Single replacements in a minibinder against a Mucorales DUF336-domain protein

The binder covers a mostly helical surface on a DUF336-domain-containing protein from Mucorales, spanning the target's N-terminal helix, its C-terminal helix and the loops nearby. The target sequence shown may be one domain of the full protein. All structures and outcomes here come from a structural model, so they are plausible predictions that no measurement has checked.

Target: MAVQEAQKLLEKIEEQEQRLQFDTFSSQDALEIGQLILKHVQNDHGNRPVAIDITANGMCVFRFAMDGTSPDNEAWIKRKSNTVNRFRHSSYWMGNSLIVKGRTLEQGSFISEYDYATHGGSFPLHVKNVGMIGTITVTGLKQWEDHGVIVASLEEYLTSK

Starting binder: SKEADEKADLLADAILDFAKSKLKSEKERLAAAKTPEQRKSAKVFFKTKREDPDLMEKLMGDN

Structure prediction before any mutation:
């Protein structure tokens, strides 16, 4: 029943993933993107509390947790980013792909939802001509908003850079 | 069908537009819309939310 709609979402999220890639990436980019995400949360999402992680090449290069977040948000960061690192698609893409396939992660991949979340809010950190080097993860909003704030921030940053 | 495919495409755009928007109600979105496309995006989103809430929950989900 939702398969056709989920398939259209996959196509559009995939376009975001292909378009929103870096020419070059450094820790300064991570700092600026993290600050843009906080700005968009303030301006566009009522300054509801979020936690943000940007990890590149196996190392956290930006982390911030607003007052009002909790250790549950830490678990969400890990579970969302695990999905992106394993499947090389945003966690929102992965959730919709499961709708299209009619499967759970456990049925297809021998992995546990304790370790992986297919909710929106983690996005591939991709460098052109190199590949995916990490993740940008947000938790604390509704899952589509966690995804949307990353996309909006990347759209702003990559256009100005 | 072609009509069903077009509706699915419009809904997917509307969901992703809503994901970025600070305006969370239909009234606010329609009042702020500057183009026919923005008006259509808001109408498609909120009509679907009213008429098929189970679909919207599957596609958007909650954290």
């Amino acid at each position: 029943m939702a398969v056709q709609e989920a398939q259209k979402l996959l196509e559009k999220i995939e376009e975001q993933e292909q378009r929103l890639q870096f020419d070059t990436f450094s820790s300064q980019d991570a700092l600026e993107i993290g600050q843009l995400i906080l700005k968009h949360v303030q301006n566009d999402h009522g300054n509801r509390p979020v936690a943000i992680d940007i990890t590149a090449n196996g190392m956290c290069v930006f982390r911030f947790a607003m007052d009002g977040t909790s250790p549950d948000n830490e678990a969400w960061i890990k579970r969302k980013s695990n999905t992106v690192n394993r499947f090389r698609h945003s966690s929102y893409w992965m959730g919709n792909s499961l709708i299209v396939k009619g499967r759970t992660l456990e049925q297809g991949s021998f992995i546990s939802e304790y370790d992986y979340a297919t909710h929106g809010g983690s996005f591939p950190l991709h460098v052109k001509n190199v590949g995916m080097i990490g993740t940008i993860t947000v938790t604390g909003l509704k899952q589509w908003e966690d995804h949307g704030v990353i996309v909006a921030s990347l759209e702003e940053y990559l256009t100005s850079k | 069908s072609k009509e069903a495919d077009e509706k699915a495409d419009l809904l997917a755009d509307a969901i992703l537009d809503f994901a970025k928007s600070k305006l969370k109600s239909e009234k606010e979105r329609l009042a702020a819309a500057k183009t026919p496309e923005q008006r259509k995006s808001a109408k498609v989103f909120f009509k679907t939310k009213r008429e098929d809430p189970d679909l919207m929950e599957k596609l958007m989900g909650d954290n």

In the starting design, the 63-residue binder lays its first helix across both target helices. Binder D5, D9 and D13 form salt bridges with target K8 and K12, binder A12, I15 and L16 meet target L9, and binder F18 and A19 lie against target W144. The binder's fourth helix and C-terminal tail also reach the surface. Each variant carries one replacement and is compared with the running best, initially the starting design.

(1) N63->G, at the binder's C-terminus, is predicted to boost binding greatly. The asparagine hydrogen-bonds to the backbone of target L141 and rests against target Q143, whereas the glycine makes a backbone hydrogen bond to target K80. Contacts also shift far from the tail. Binder L11 reaches target E5 as binder L59 leaves it, binder S21 replaces binder K22 against target D44, and K22 forms a backbone hydrogen bond with D44. The salt bridge from binder K24 to target E145 is lost. Removing the asparagine may let the binder settle differently, so the gain cannot be assigned to the K80 bond alone. G63 is carried forward.

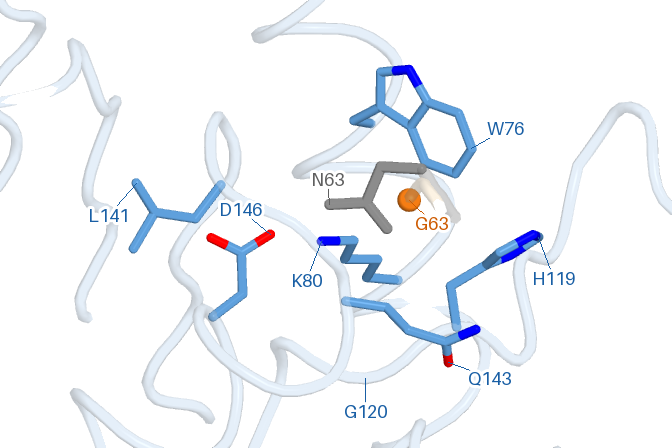
Binder N63->G near target K80, L141 and Q143, with the old side chain in gray, the new one in orange and target residues in blue. Each close-up shows one of several predicted models, with close polar atoms joined by dashes; some don't hold up in repeat predictions, and the text doesn't count them.

(2) F45->A, in the binder's third helix, ranks far worse. In the running best, the phenylalanine lies against target W144, pairing one aromatic ring with another. With alanine, the model cannot place the binder reliably on the target. A methyl group covers much less of a tryptophan than a phenyl ring does, and the ring may also help hold the binder's own helices together. F45 is retained.

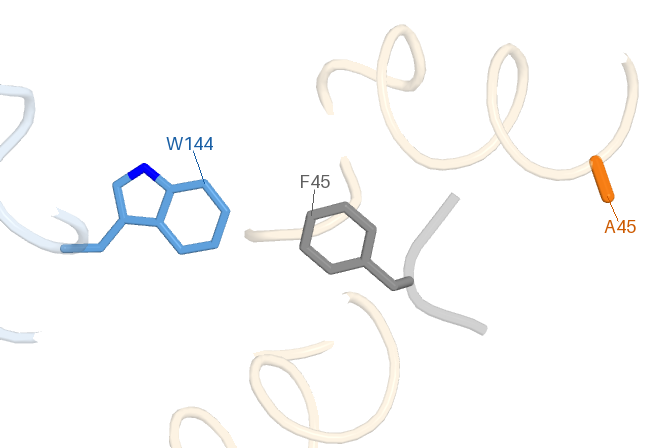
Binder F45->A beside target W144, with the variant superimposed on the earlier design's pose.

(3) For L16->F, in the first helix, the predicted effect is strongly negative. The leucine sits among target L9, K12, I13 and Y92, a largely nonpolar patch to which the lysine can contribute its hydrocarbon stem. The phenylalanine variant yields no dependable binding arrangement. Since both residues are hydrophobic, shape is the likely problem: a broad, rigid ring may not fit the space that the leucine occupies. L16 stays.

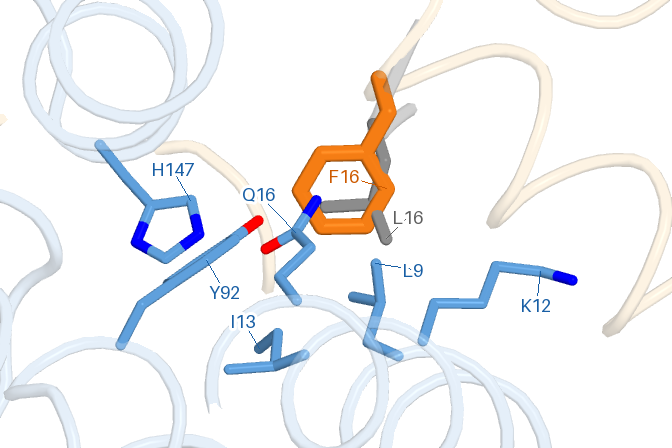
Binder L16->F with target L9, K12, I13 and Y92.

(4) L59->Y, in the fourth helix, is expected to give a much weaker binder. The leucine touches target L9 and hydrogen-bonds through its backbone to target Y92. With tyrosine, the position of the binder becomes uncertain, leaving no new contacts to interpret. One possibility is that the hydroxyl would be enclosed without a good hydrogen-bonding partner, which is costly for a polar group. The leucine is kept.

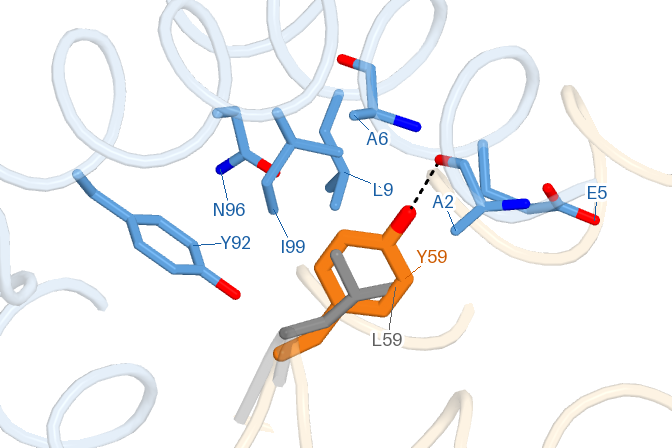
Binder L59->Y among target A6, L9, Y92, N96 and I99.

(5) G61->A, in the C-terminal tail, is far inferior by the score. The glycine forms a backbone-to-backbone hydrogen bond with target Q143. The alanine still bonds to Q143 through its own backbone, but the pairing is no longer between the two main chains, and binder I15 gains a contact with target W144. These changes seem small for such a loss. Glycine can adopt backbone angles and close approaches that a methyl group hinders, and the tail may need that freedom here. G61 remains.

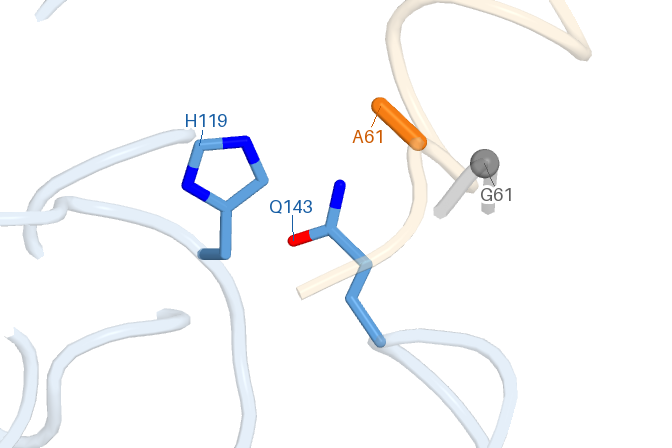
Binder G61->A next to target H119 and Q143.

(6) A4->Y, near the start of the first helix, is predicted to diminish binding sharply. The alanine only grazes target Q4. The tyrosine lies against Q4 and hydrogen-bonds to target E5 and to the backbone of target M1. These contacts look favorable and do not account for the result. Added hydrogen bonds need not help, particularly at an exposed edge where they must compete with water. The variant is set aside.

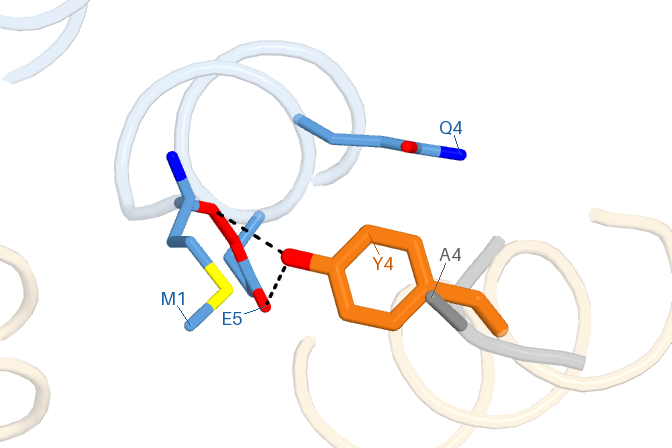
Binder A4->Y with target M1, Q4 and E5.

(7) F18->R, in the first helix, ranks much worse. Both side chains contact target W144, and the variant adds a contact between binder L59 and target A6. Arginine can stack against tryptophan, but it also brings a charge into a cluster that includes binder A19, F45 and M60. The loss suggests that this site prefers a nonpolar side chain, and that merely reaching W144 is not enough. F18 is retained.

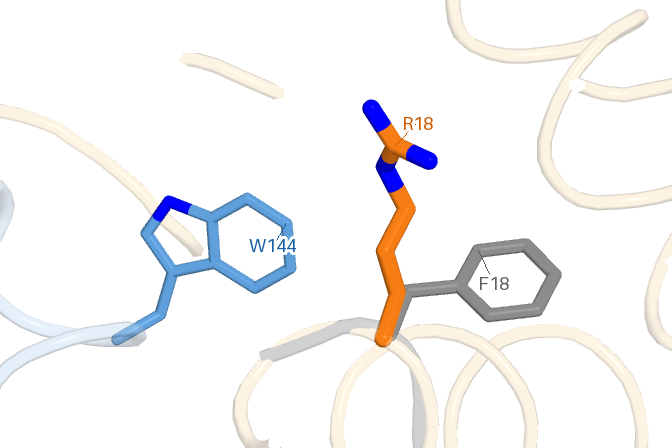
Binder F18->R beside target W144.

(8) With K22->P, in the loop after the first helix, the predicted effect is positive. The lysine's link to the target is a backbone hydrogen bond with D44. The proline gives this up and instead nestles against target H45, W144 and E145. Binder L23 also gains contact with target H45 and binder K58 with target A2, while binder L11 leaves target E5. Proline's compact nonpolar ring probably suits the neighboring aromatic side chains, and its restricted backbone may steady the loop. The design carrying G63 and P22 becomes the running best.

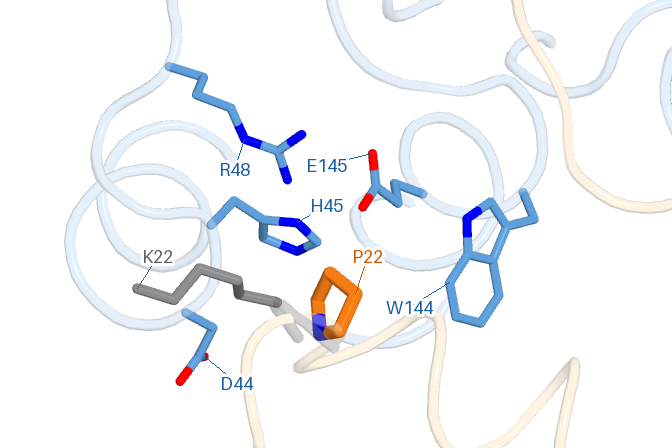
Binder K22->P among target D44, H45, W144 and E145.

(9) G63->Y leaves predicted binding about unchanged. The glycine's backbone hydrogen bond to target K80 gives way to tyrosine contacts with target W76 and H119. Binder D62 loses its salt bridge to target K142, and binder L59 picks up target A6. The new aromatic contacts may offset the lost polar ones. Evidently the terminus needs neither a tiny residue nor the K80 bond, so the gain in variant 1 may owe more to removing asparagine than to introducing glycine. G63 is kept.

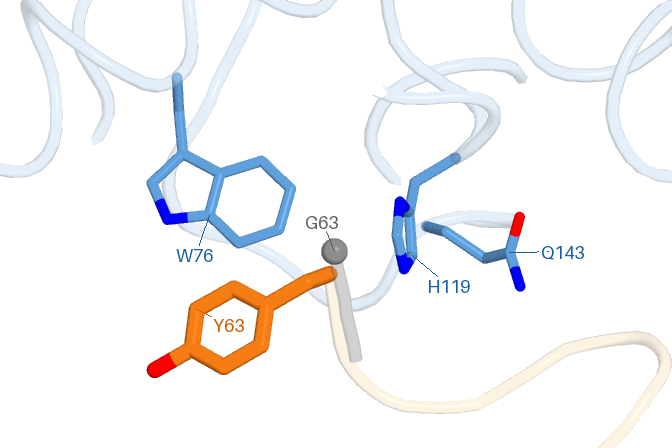
Binder G63->Y near target W76, H119 and Q143.

(10) K20->Q, at the end of the first helix, ranks level with the running best. The lysine lies along target G148 and A152, forms a salt bridge with target E155 and makes a backbone hydrogen bond to target H45. Glutamine keeps the G148 and A152 contacts and hydrogen-bonds to E155, but lacks the H45 bond. Elsewhere, binder L59 gains target E5, and binder D62 sits less closely against target K142. A long side chain with a polar tip appears sufficient, with or without a charge. K20 stays.

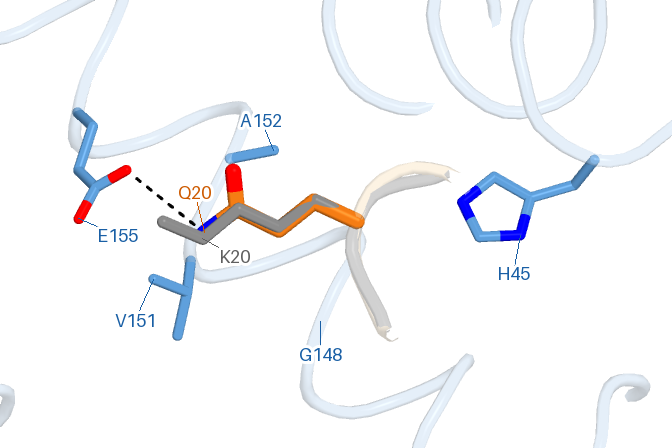
Binder K20->Q with target H45, G148, A152 and E155.

(11) A4->K has an essentially neutral predicted effect. Like the alanine, the lysine only brushes target Q4, and binder D62 again loses some contact with target K142. A flexible, charged side chain can probably turn toward solvent here. Taken with variant 6, this suggests that the position has room for length but is less suited to a rigid ring that engages the target's N-terminus. The alanine remains.

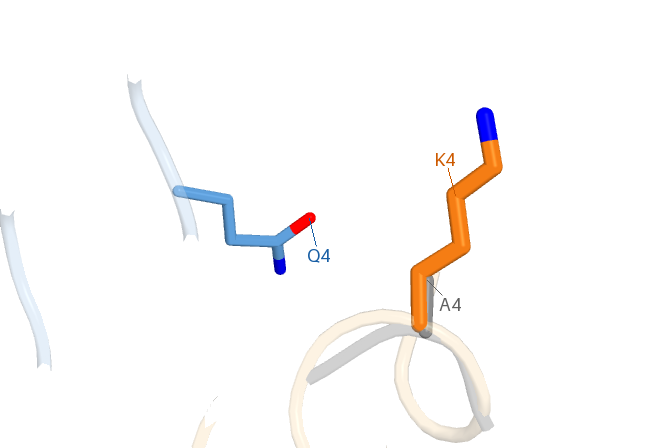
Binder A4->K beside target Q4.

(12) F18->K is expected to make a weaker binder. The lysine, like the phenylalanine, contacts target W144. Binder L59 gains target E5 and A6, while binder D62 loses both its close contact and its salt bridge with target K142. Both positively charged replacements at position 18 thus reach the tryptophan yet rank lower, which supports a preference for a nonpolar ring. The drop is smaller than with arginine, although the two are tested on different backgrounds. The variant is not adopted.

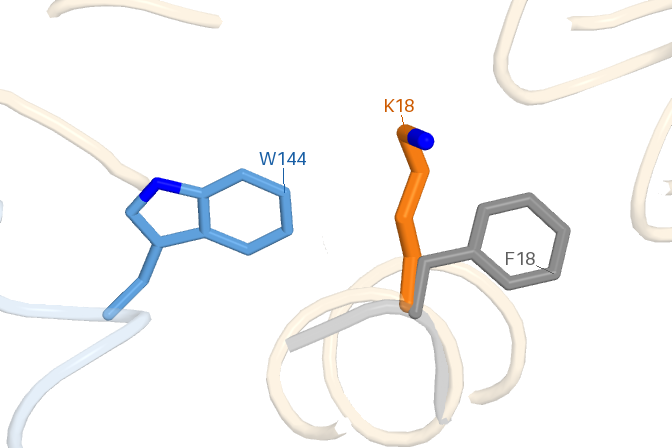
Binder F18->K beside target W144.

(13) A12->I, in the middle of the first helix, is inferior by the score. The alanine fits against target K8, L9 and K12, and the isoleucine keeps these partners and adds target E5. Its neighbors rearrange, however. Binder D9 switches its salt bridge from target K12 to K8, binder D13 loses packing against K12, and binder A8 moves from target E5 to K8. The branched side chain probably crowds a spot where the two helices run close together, and isoleucine also favors a helix less than alanine does. A12 is retained.

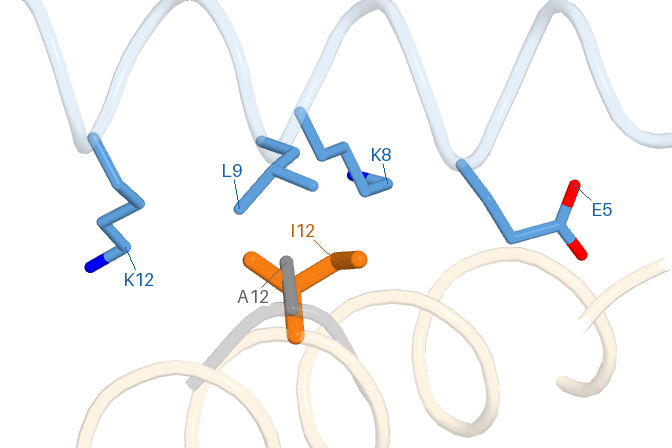
Binder A12->I against target E5, K8, L9 and K12.

(14) L59->F is comparable to the running best by the score. The phenylalanine preserves the leucine's contact with target L9 and its backbone hydrogen bond to target Y92, and extends to target E5, A6, N96 and I99. Binder K58 trades its contact with target I99 for a backbone hydrogen bond to target Q143, and binder D62 eases away from target K142. The site therefore accommodates a ring, though the wider contact brings no clear gain. This points to the hydroxyl as the likely difficulty in variant 4, with the caveat that the background has since gained P22. L59 stays.

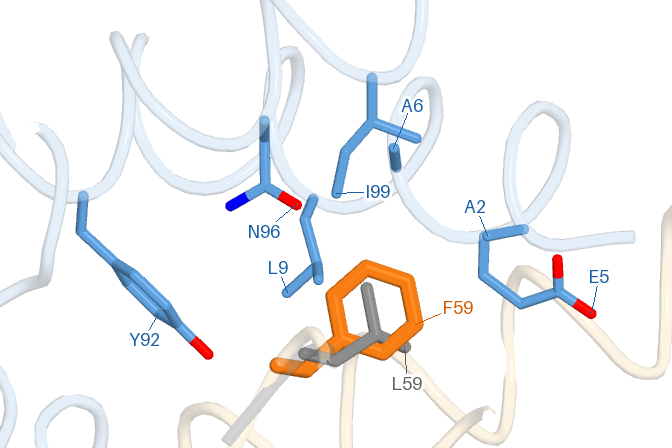
Binder L59->F among target E5, A6, L9, Y92, N96 and I99.

(15) M60->H, at the end of the fourth helix, is predicted to diminish binding. Both residues contact target W144, and the variant loses the contact between binder K58 and target A2. Methionine is flexible and nonpolar, so it can mold itself to a tryptophan, whereas histidine is rigid and more polar. As at position 18, greater polarity beside W144 seems unfavorable. M60 is kept.

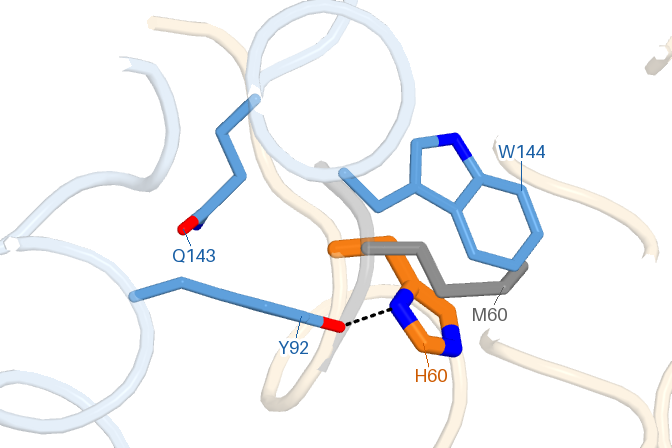
Binder M60->H near target Y92, Q143 and W144.

(16) A8->R, in the first helix, ranks about the same. The alanine rests against target Q4 and E5. Arginine maintains these contacts, hydrogen-bonds to Q4 and reaches target K8, while binder L59 gains target A6 and binder D62 loses some contact with target K142. The position seems open enough for a long side chain, but an exposed hydrogen bond may be worth little, especially when it brings a positive charge near a target lysine. A8 remains.

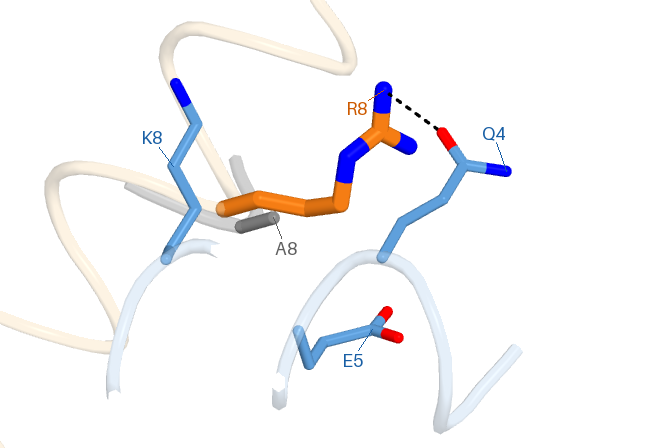
Binder A8->R with target Q4, E5 and K8.

(17) L16->I is predicted to make little difference to binding. The isoleucine still touches target L9 and K12, but exchanges the leucine's contacts with target I13 and Y92 for one with target Q16. Set beside variant 3, this suggests that the site accepts aliphatic side chains of leucine's size, even with different branching, more readily than a larger ring. The running best is unchanged.

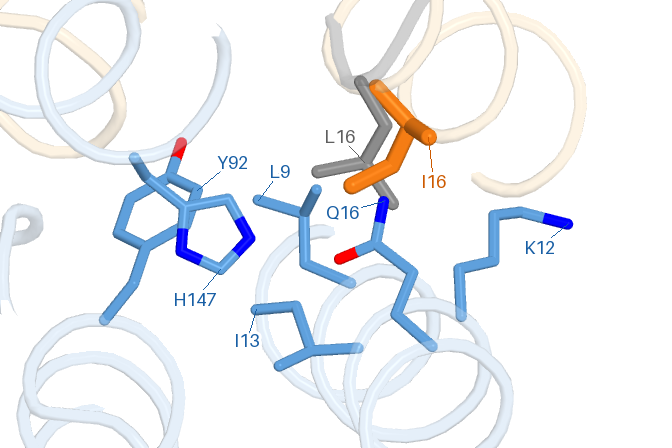
Binder L16->I with target L9, K12, I13, Q16 and Y92.

The best design overall carries N63->G and K22->P. It ranks far better than the starting design, and its modelled interface is of high confidence.

Final binder: SKEADEKADLLADAILDFAKSPLKSEKERLAAAKTPEQRKSAKVFFKTKREDPDLMEKLMGDG

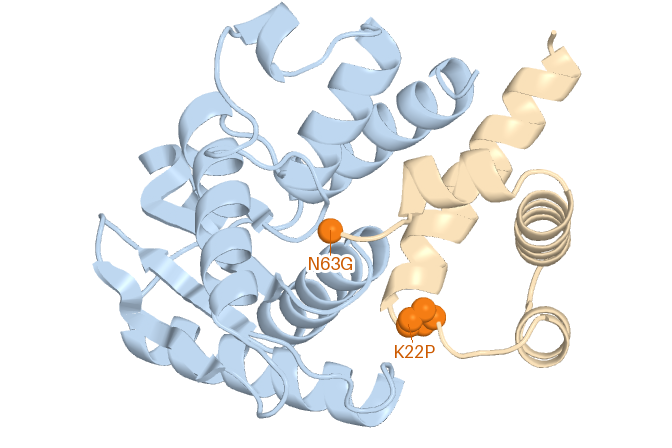
The whole final complex, with the target in pale blue, the binder in pale orange and the side chains that differ from the start as orange spheres.

Against this target, the predictions favor nonpolar coverage of two places. Target W144 is surrounded by binder F18, A19, P22, F45 and M60, and is best served by phenylalanine at 18 and 45, methionine at 60 and proline in the loop at 22. Positive charge at 18, alanine at 45 and histidine at 60 are disfavored. Around target L9, the predictions favor a small residue at binder position 12, leucine or isoleucine at 16, and leucine or phenylalanine at 59. Isoleucine at 12, phenylalanine at 16 and tyrosine at 59 are best avoided.

In the binder's tail, the predictions favor glycine at 61, where the backbone pairs with that of target Q143, and glycine or tyrosine over asparagine at 63. The edges are more permissive, accepting lysine or glutamine at 20, alanine or arginine at 8, and alanine or lysine, though not tyrosine, at 4. Binder D5, D9 and D13 complement target K8 and K12 in the model, but are never replaced, so their importance is untested. Overall, the predictions favor well-fitted side chains around target W144 and L9 over extra contacts at the rim.